Designing a nanobody against a putative adenylate kinase

The target is a putative adenylate kinase from Halobacterium salinarum, possibly a single domain of the protein. The site is a largely helical surface, bordered by loops and strands, that mixes hydrophobic and charged side chains.

Target sequence: MRVAVTGTPGTGKTTATGRLDTALDVAHLNDLVGTEGLYDGVDADRGSKIVDVDAVRDHFAGREDVLVESHLAHRLDDLDAVVVLRCAPETLATRLQDRGDSPEKAAENADSEALAIILSEAVRGHGADAVYEIDTTDRSPDAVAAAIQAVLDGDREPSAGTVDYTDYV

Starting nanobody: ELQLVESGGGLVQAGGSLTVSCAASGFTGFIALMGWSRQAPGKERELVAMIFDFGTTRYADTVEGRFTISRDNAKNTLYLQMNSLKPEDTAMYYCVAYYVTDPNGDYTPYKYWGQGTQVTVSG

Backbone model:
């Protein structure tokens, strides 16, 4: 079983996946990019590593019983489920600024979330039948983890496009 | 550079139907969200309908049940089927698209407007 948990930065992916009680090997891609050298240069404007998506795909090729967490995890091949965390853009922007992001970067991510960019990419890459949309707005990390666990257990139907934040833009 | 070209506007009798379309070209990313807005003389531009790349739609209350938005992602073309037209629907109809470039998994949305196509409902 190969699972991705993705979403705009600030939707709480790392915290929620860290609380799962699962036999899947949970991989936090941001950590692996650094330790495994899965990048090609640095984005000087953002101060972040430029992830080498082909190298990430190769790293996970043929691996079973893995859950990969990242805002890029939906770009992996052969996923059985793609969980997309959603969050109200104003809440997202506040979280990002509280973590030290500039107002400009927080606004960029909030706009991206309002436009459902990651959801669109996940559905384009894997089809709607593999995508599970979870709204994290006003939910505890434990509640979000329980919703992810329900997807892993087969207790939740695929869903995409049930969360609409386009009023923000 | 993203270009949006609307077509299909014209004069139609009240109660009639009309389809307008918007062709998108000149881009290398994907368009996450497309929509239609309209502007009647002396009024502010208002949202009519939006459609996501994955097919979910949103309509203004004034057109819901009468208008249908759709998109053909293979052709990068947006459509608005307008049925049961009223004189109040008379406006310039503008295509809007959000265009995304993603070189590093960080998204930077762009917003583009077309030049508009006139719809005039008589009677």
């Amino acid at each position: 079983m190969r699972v991705a948990v993705t979403g705009t930065p600030g939707t709480g992916k790392t915290t929620a996946t860290g609380r799962l009680d699962t036999a899947l090997d949970v991989a936090h891609l941001n950590d692996l990019v650094g330790t495994e050298g899965l990048y090609d240069g640095v984005d000087a404007d953002r101060g972040s590593k430029i992830v080498d998506v082909d190298a990430v795909r190769d790293h996970f090729a043929g691996r079973e019983d893995v859950l990969v967490e990242s805002h890029l995890a939906h770009r992996l091949d052969d996923l059985d489920a793609v969980v997309v965390l959603r969050c109200a853009p104003e809440t997202l922007a506040t979280r990002l600024q509280d973590r030290g992001d500039s107002p400009e970067k927080a606004a960029e991510n909030a706009d991206s979330e309002a436009l459902a960019i990651i959801l669109s990419e996940a559905v384009r890459g894997h089809g709607a039948d593999a995508v599970y949309e979870i709204d994290t707005t006003d939910r505890s990390p434990d509640a979000v983890a329980a919703a992810i666990q329900a997807v892993l257990d087969g207790d939740r139907e695929p869903s995409a496009g049930t969360v609409d934040y386009t009023d923000y833009v | 550079e993203l270009q949006l070209v609307e077509s299909g506007g014209g004069l139609v009798q009240a109660g009639g139907s009309l389809t307008v379309s918007c062709a998108a070209s000149g881009f290398t990313g994907f368009i996450a969200l497309m929509g239609w807005s309209r502007q009647a003389p002396g009024k502010e531009r208002e949202l009519v309908a939006m459609i996501f790349d994955f097919g979910t739609t949103r309509y203004a209350d004034t057109v819901e049940g009468r208008f249908t938005i759709s998109r053909d992602n293979a052709k990068n073309t947006l459509y608005l089927q307008m049925n049961s037209l009223k004189p109040e629907d008379t406006a310039m109809y503008y295509c809007v698209a959000y265009y995304v470039t993603d070189p590093n998994g960080d998204y930077t949305p762009y917003k583009y407007w077309g030049q508009g196509t006139q719809v005039t409902v008589s009677g």

All structures and outcomes here are computed, and none has been checked by experiment. Residues are numbered sequentially along each chain, not by an antibody scheme. Each candidate mutates the parent, meaning the best binder so far. Mutated positions always belong to the binder, and the residues they touch to the target.

1. Q: What follows from G to D at position 105 and D to Y at position 106, both in CDR3? G105 only grazes the target, while D106 forms a salt bridge with target R46 and lies near the like-charged D43. A: Affinity is expected to stay about the same, so the parent stands. Y106 settles against target H71, L72, H74 and I118 and hydrogen bonds to R75 and E121, while D105 hardly reaches R46. Losing the salt bridges from binder D106 and D102 may offset these gains.

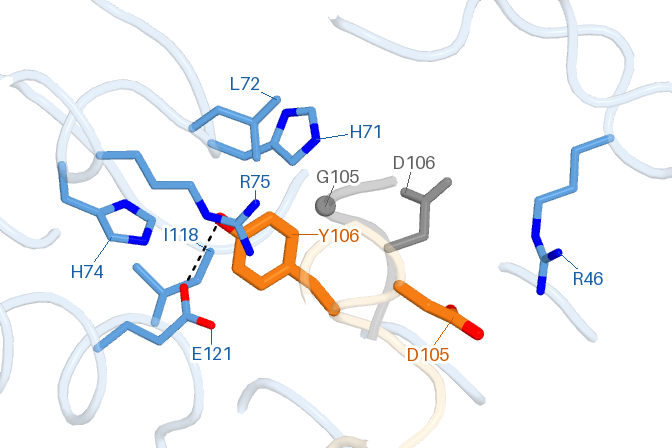
G105D and D106Y near target R46, R75 and E121, with old side chains gray, new ones orange and target residues blue. Throughout, dashed lines are the polar contacts of just the one model drawn; the text follows the consensus of the predictions, so the two can differ.

2. Q: What if D to Y at position 106 comes with D to E at position 102? Both aspartates form salt bridges, D106 with target R46 and D102 with R75. A: This pair is expected to enhance affinity, and the candidate becomes the parent. E102 keeps its bridge, Y106 rests on target R46 and hydrogen bonds to S48, and binder D53 and Y107 gain hydrogen bonds. These bonds and less repulsion from target D43 may help, though neither mutation is tested alone.

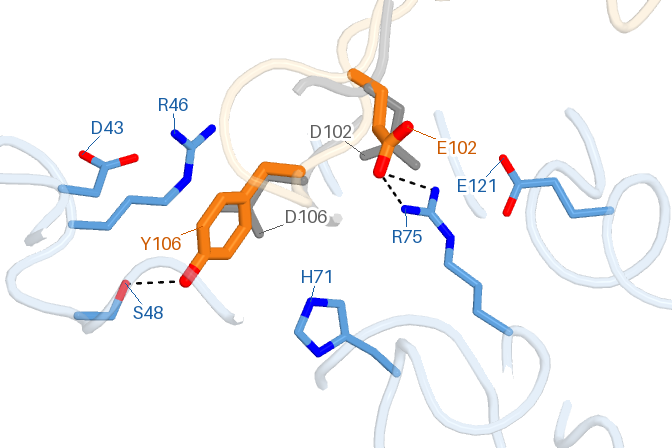
D102E and D106Y with target D43, R46, S48 and R75.

3. Q: How do F to D at position 54, Y to E at position 99 and P to V at position 109 fare? F54 in CDR2 lies against target A116, L119, S120 and G161. In CDR3, Y99 has no stable contact and P109 touches D111 and L115. A: They are expected to reduce affinity greatly and are dropped. V109 retains proline's partners, but neither new acid engages the target. Removing the ring from a largely nonpolar patch is a likely cause.

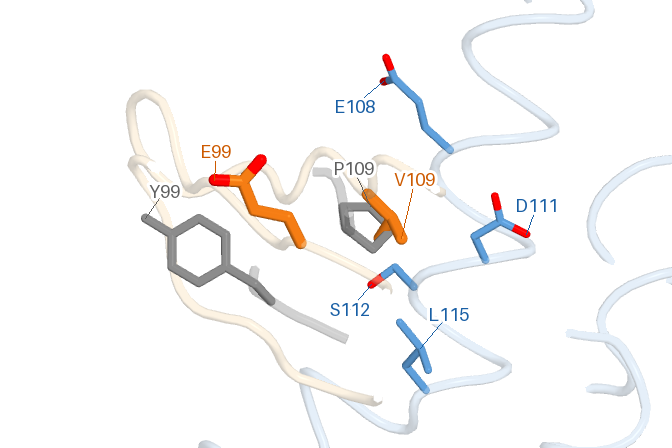
P109V and Y99E with target D111, S112 and L115.

4. Q: What comes of Y to H at position 98 and Y to R at position 106? In CDR3, Y98 touches target L115 and V169, and Y106 meets R46 and S48. A: Little change in affinity is expected, and the parent stays. H98 keeps only L115. R106 forms a salt bridge with target E108 but sits beside the positive R46, so gains and costs may cancel.

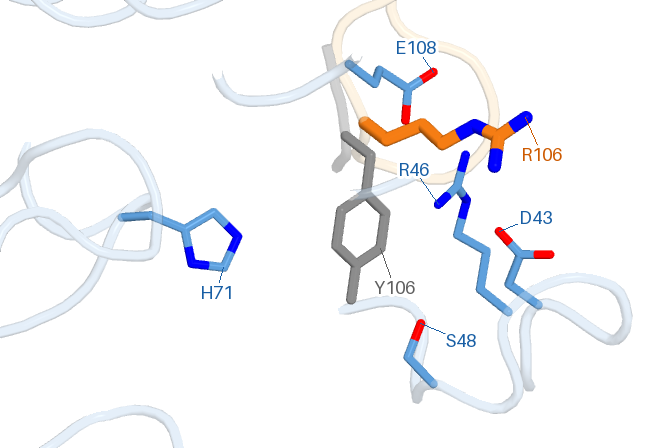
Y106R among target D43, R46, S48 and E108.

5. Q: What happens with F to S at position 30 and F to N at position 52? F30 in CDR1 touches target I117 and R124, and F52 in CDR2 covers L115, A116 and T166. A: Expected affinity is roughly unchanged, and neither mutation is kept. S30 still reaches R124, while N52 has no lasting contact. The contacts do not explain why giving up both rings costs so little.

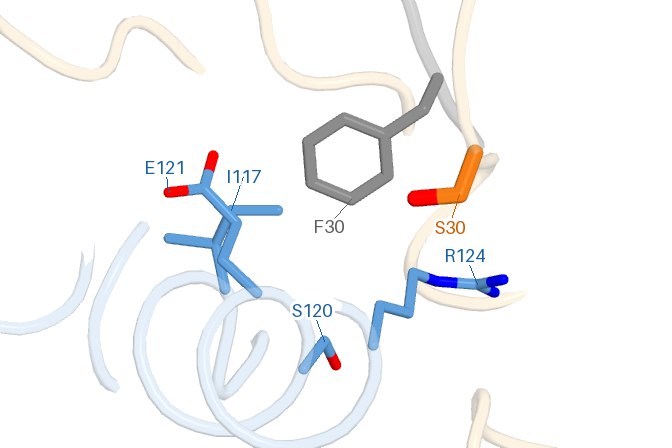
F30S beside target I117 and R124.

6. Q: What about Y to M at position 98, Y to A at position 107 and P to Q at position 109? Y98 and P109 both touch target L115. Y107, also in CDR3, lies against I117 and I118 and hydrogen bonds to R75 and E121. A: A large reduction in affinity is expected, so the parent remains. M98 keeps L115 and Q109 bonds to the E108 backbone, but A107 loses hold and the binder shifts. Tyrosine offers both a ring for packing and a hydroxyl for bonding, so its loss at 107 plausibly contributes.

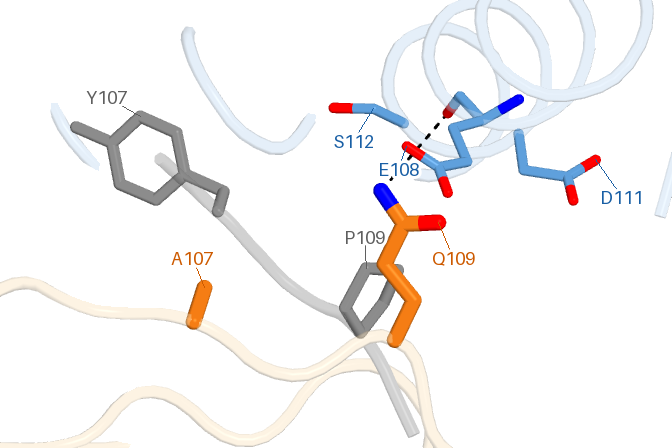
Y107A and P109Q near target E108, D111 and S112, with the old binder laid onto the new pose.

7. Q: How does the binder respond to F to T at position 52 and F to S at position 54? Together these rings cover target L115, A116, L119, S120, G161 and T166. A: The candidate is expected to reduce affinity and is set aside. T52 only brushes the surface, and S54 retains just L119. Small polar side chains probably cover this hydrophobic stretch poorly.

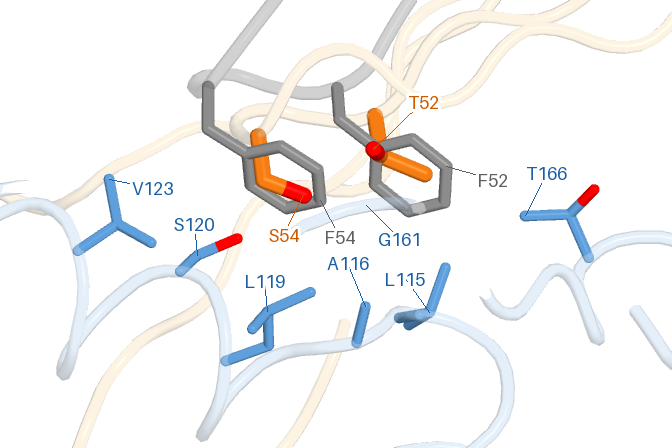
F52T and F54S with target L115, A116, L119 and T166.

8. Q: What results from F to R at position 30, F to N at position 52 and T to R at position 108? F30 touches target I117 and R124, F52 covers L115, A116 and T166, and T108 in CDR3 hydrogen bonds to E108. A: Reduced affinity is expected, leaving the parent in place. R108 gains a salt bridge with E108, but N52 disengages. R30 and R108 approach target R124 and R46 respectively, and since candidate 5 tolerates N52, charge repulsion is a reasonable suspect.

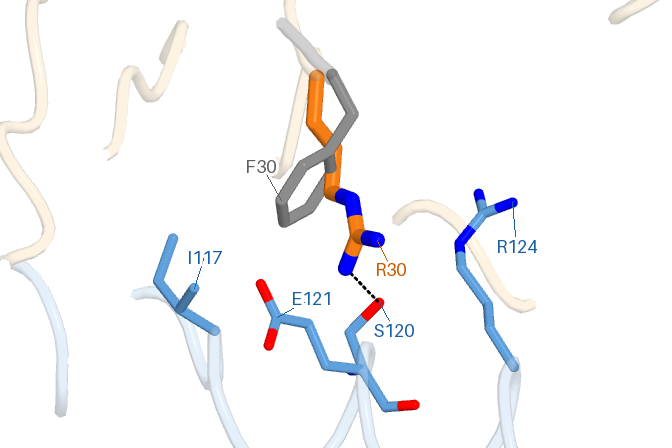
F30R with target S120, E121 and R124.

9. Q: What is the effect of F to Y at position 30, T to S at position 56 and R to K at position 58? F30 meets target I117 and R124. In CDR2, T56 skims G161, and R58 bonds to T166 and pairs with D167. A: Affinity is expected to hold steady, and the parent is retained. K58 keeps both partners and adds a salt bridge with D164, while Y30 loses I117 and S56 stays marginal. These small differences may balance.

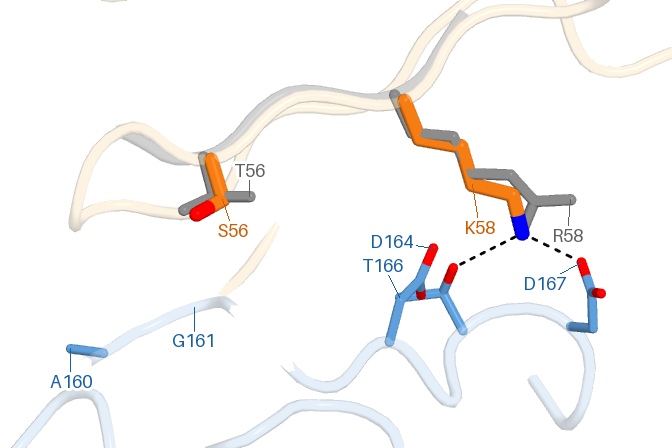
R58K and T56S near target G161, D164, T166 and D167.

10. Q: Where do F to L at position 54, V to W at position 100 and Y to T at position 106 lead? F54 covers the patch around target L119, V100 in CDR3 touches I117, and Y106 meets R46 and S48. A: Together they are expected to reduce affinity, and none is kept. L54 touches L119, S120 and V123 but loses A116 and G161, and T106 loses the S48 bond. W100 adds S112 and L115, apparently without making up for these losses.

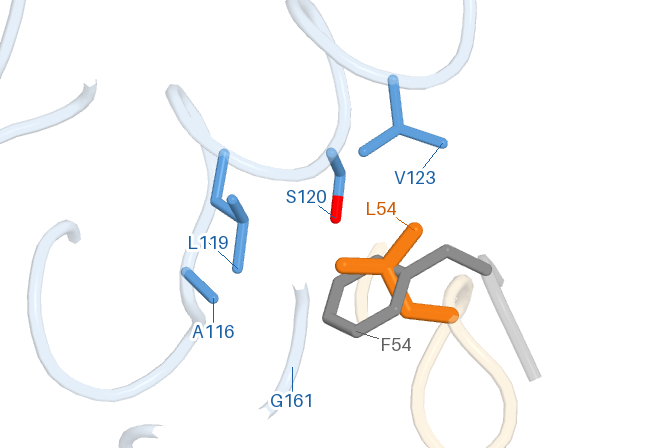
F54L against target A116, L119, V123 and G161.

11. Q: What about R to K at position 58, G to Y at position 105 and Y to R at position 106? R58 engages target T166 and D167, G105 makes a backbone hydrogen bond with H71, and Y106 meets R46 and S48. A: Enhanced affinity is expected, and all three pass into the new parent. Y105 lies against target V53, L72 and R75, K58 adds a salt bridge with D164, and R106 pairs with D45 and E108. K58 and R106 each appear in an earlier neutral candidate, which suggests, without proving, that the added ring matters.

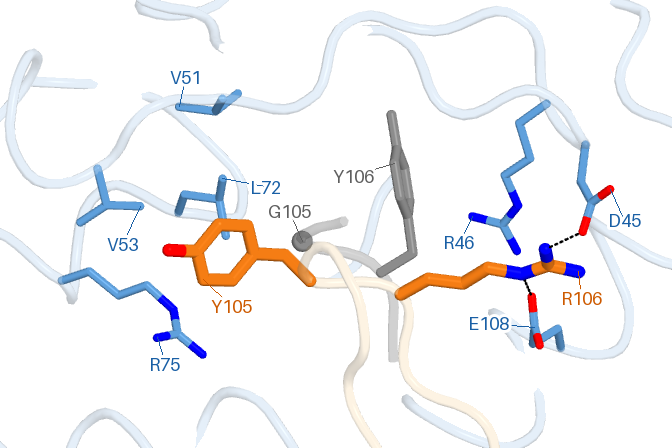
G105Y and Y106R with target D45, V53, L72, R75 and E108.

12. Q: How do F to Y at position 30 and R to E at position 106 compare with the parent? F30 touches target I117 and R124, and R106 bridges to D45 and E108 beside R46. A: No real change in affinity is expected, so neither is adopted. Y30 keeps only R124, and E106 rests on R46 without salt bridges. Relief of repulsion from R46 may compensate at this site of mixed charge.

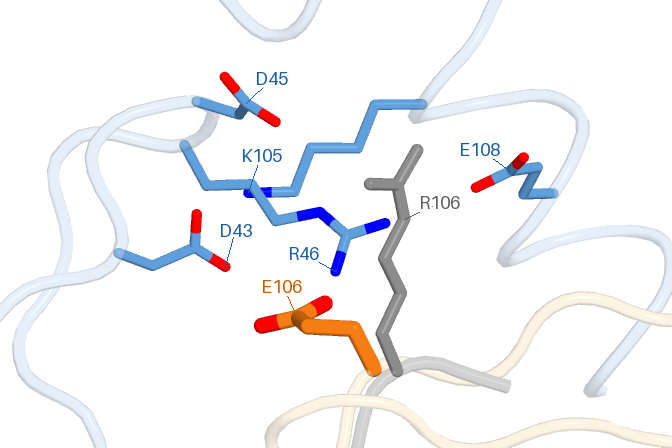
R106E among target D43, D45, R46 and E108.

13. Q: What follows from F to N at position 54, K to R at position 58 and R to D at position 106? F54 covers target A116, L119, S120, V123 and G161, K58 pairs with D164 and D167, and R106 with D45 and E108. A: This set is expected to reduce affinity sharply and is discarded. The binder shifts, N54 only grazes V123, R58 keeps the D164 bridge, and D106 moves to S48. Lost hydrophobic packing and lost salt bridges may both contribute.

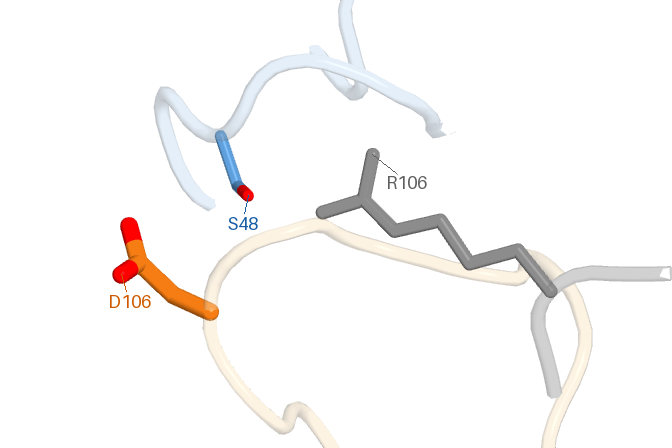
R106D beside target S48, with the old binder laid onto the new pose.

14. Q: What happens with F to S at position 54 and K to R at position 58? F54 occupies the patch around target L119, and K58 engages D164, T166 and D167. A: Affinity is expected to be much reduced, and the parent stands. S54 makes no stable contact, while R58 still reaches T166 and D167. Because earlier parents carry R58, the missing ring is the likelier cause.

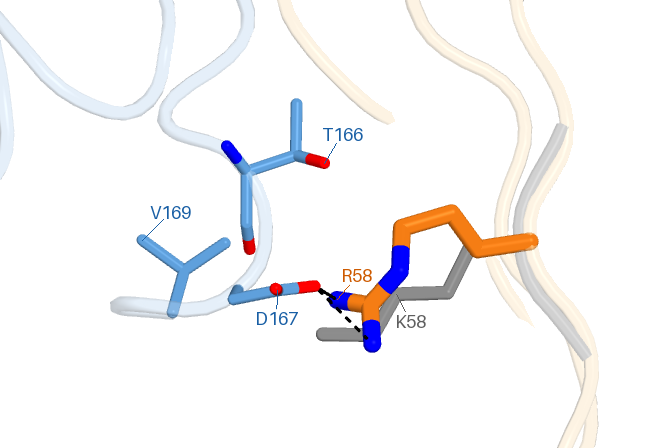
K58R near target T166, D167 and V169, with the old binder laid onto the new pose.

15. Q: What comes of Y to H at position 98 and T to K at position 108? Y98 touches target L115 and V169, and T108 hydrogen bonds to E108. A: The pair is expected to enhance affinity slightly and is carried forward. H98 keeps both contacts, and K108 forms a salt bridge with target E108. That charge pairing may explain the small gain, although it is not isolated, and a similar bridge does not rescue candidate 8.

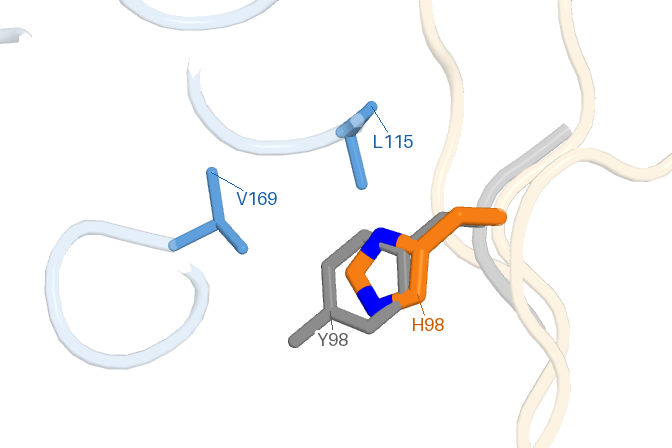
Y98H with target L115 and V169.

16. Q: How do H to D at position 98, V to W at position 100 and Y to H at position 107 fare? H98 touches target L115 and V169, V100 touches I117, and Y107 engages R75, I117, I118 and E121. A: A steep reduction in affinity is expected, so all are dropped. D98 keeps L115 and W100 touches S112 and I117, but H107 has no steady partner. Losing Y107 is again a plausible cause, though a charge beside L115 or tryptophan's bulk could also hurt.

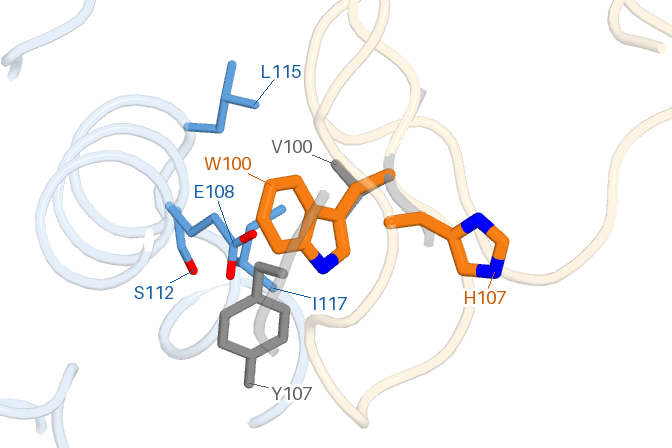
Y107H and V100W near target S112, L115 and I117, with the old binder laid onto the new pose.

17. Q: What is the effect of F to Y at position 30 and P to V at position 109? F30 lies against target I117, S120 and R124, and P109 against L115. A: Expected affinity is about the same, and the parent stays. Y30 makes only glancing contact, while V109 keeps L115 and adds D111. Valine seems an adequate nonpolar substitute for proline here.

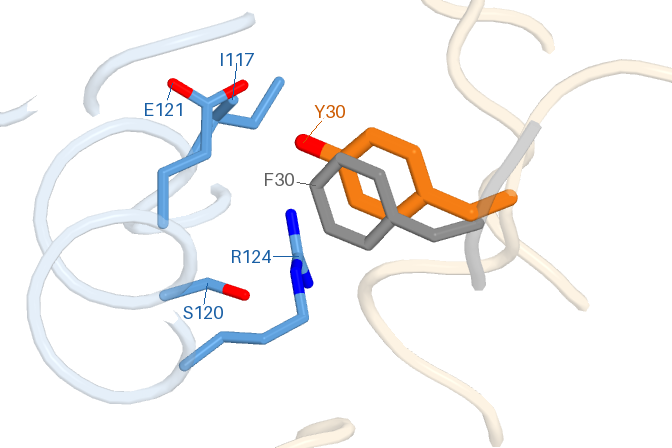
F30Y beside target I117, S120, E121 and R124.

The best design is candidate 15, which is expected to enhance affinity greatly over the start and has a confidently predicted interface. It carries R58K, Y98H, D102E, G105Y, D106R and T108K.

Final nanobody: ELQLVESGGGLVQAGGSLTVSCAASGFTGFIALMGWSRQAPGKERELVAMIFDFGTTKYADTVEGRFTISRDNAKNTLYLQMNSLKPEDTAMYYCVAHYVTEPNYRYKPYKYWGQGTQVTVSG

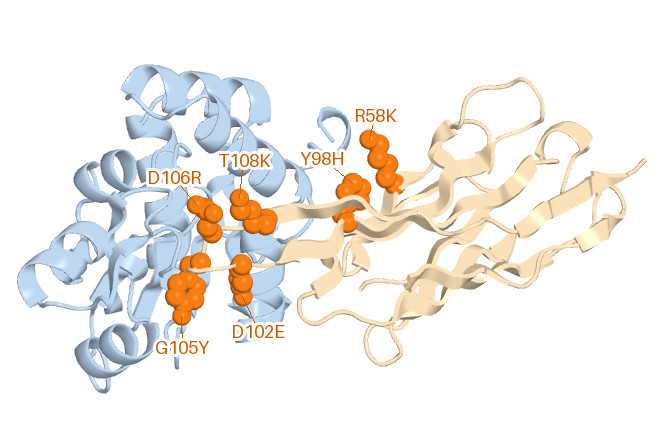
The final complex, with the target pale blue, the binder pale orange and side chains that differ from the start as orange spheres.

The predictions favor a binder with two aromatic anchors. Binder F54 covers the patch around target A116, L119 and V123, while binder Y107 packs against I117 and I118 and hydrogen bonds to R75 and E121. Every candidate that replaces either is expected to lose affinity, although other mutations always accompany the change. The favored design also places Y105 against target V53, L72 and R75 and keeps compact nonpolar side chains at positions 100 and 109.

Around this core, the predictions favor complementary charges: binder K58 by target D164 and D167, binder K108 by target E108, and binder D53 and E102 by target R124 and R75 respectively. Binder positions 30, 52 and 106 tolerate more variety. The main things to avoid are small or polar replacements for F54 and the loss of Y107. Weaker evidence argues against tryptophan at position 100 and against arginine at position 30, beside target R124.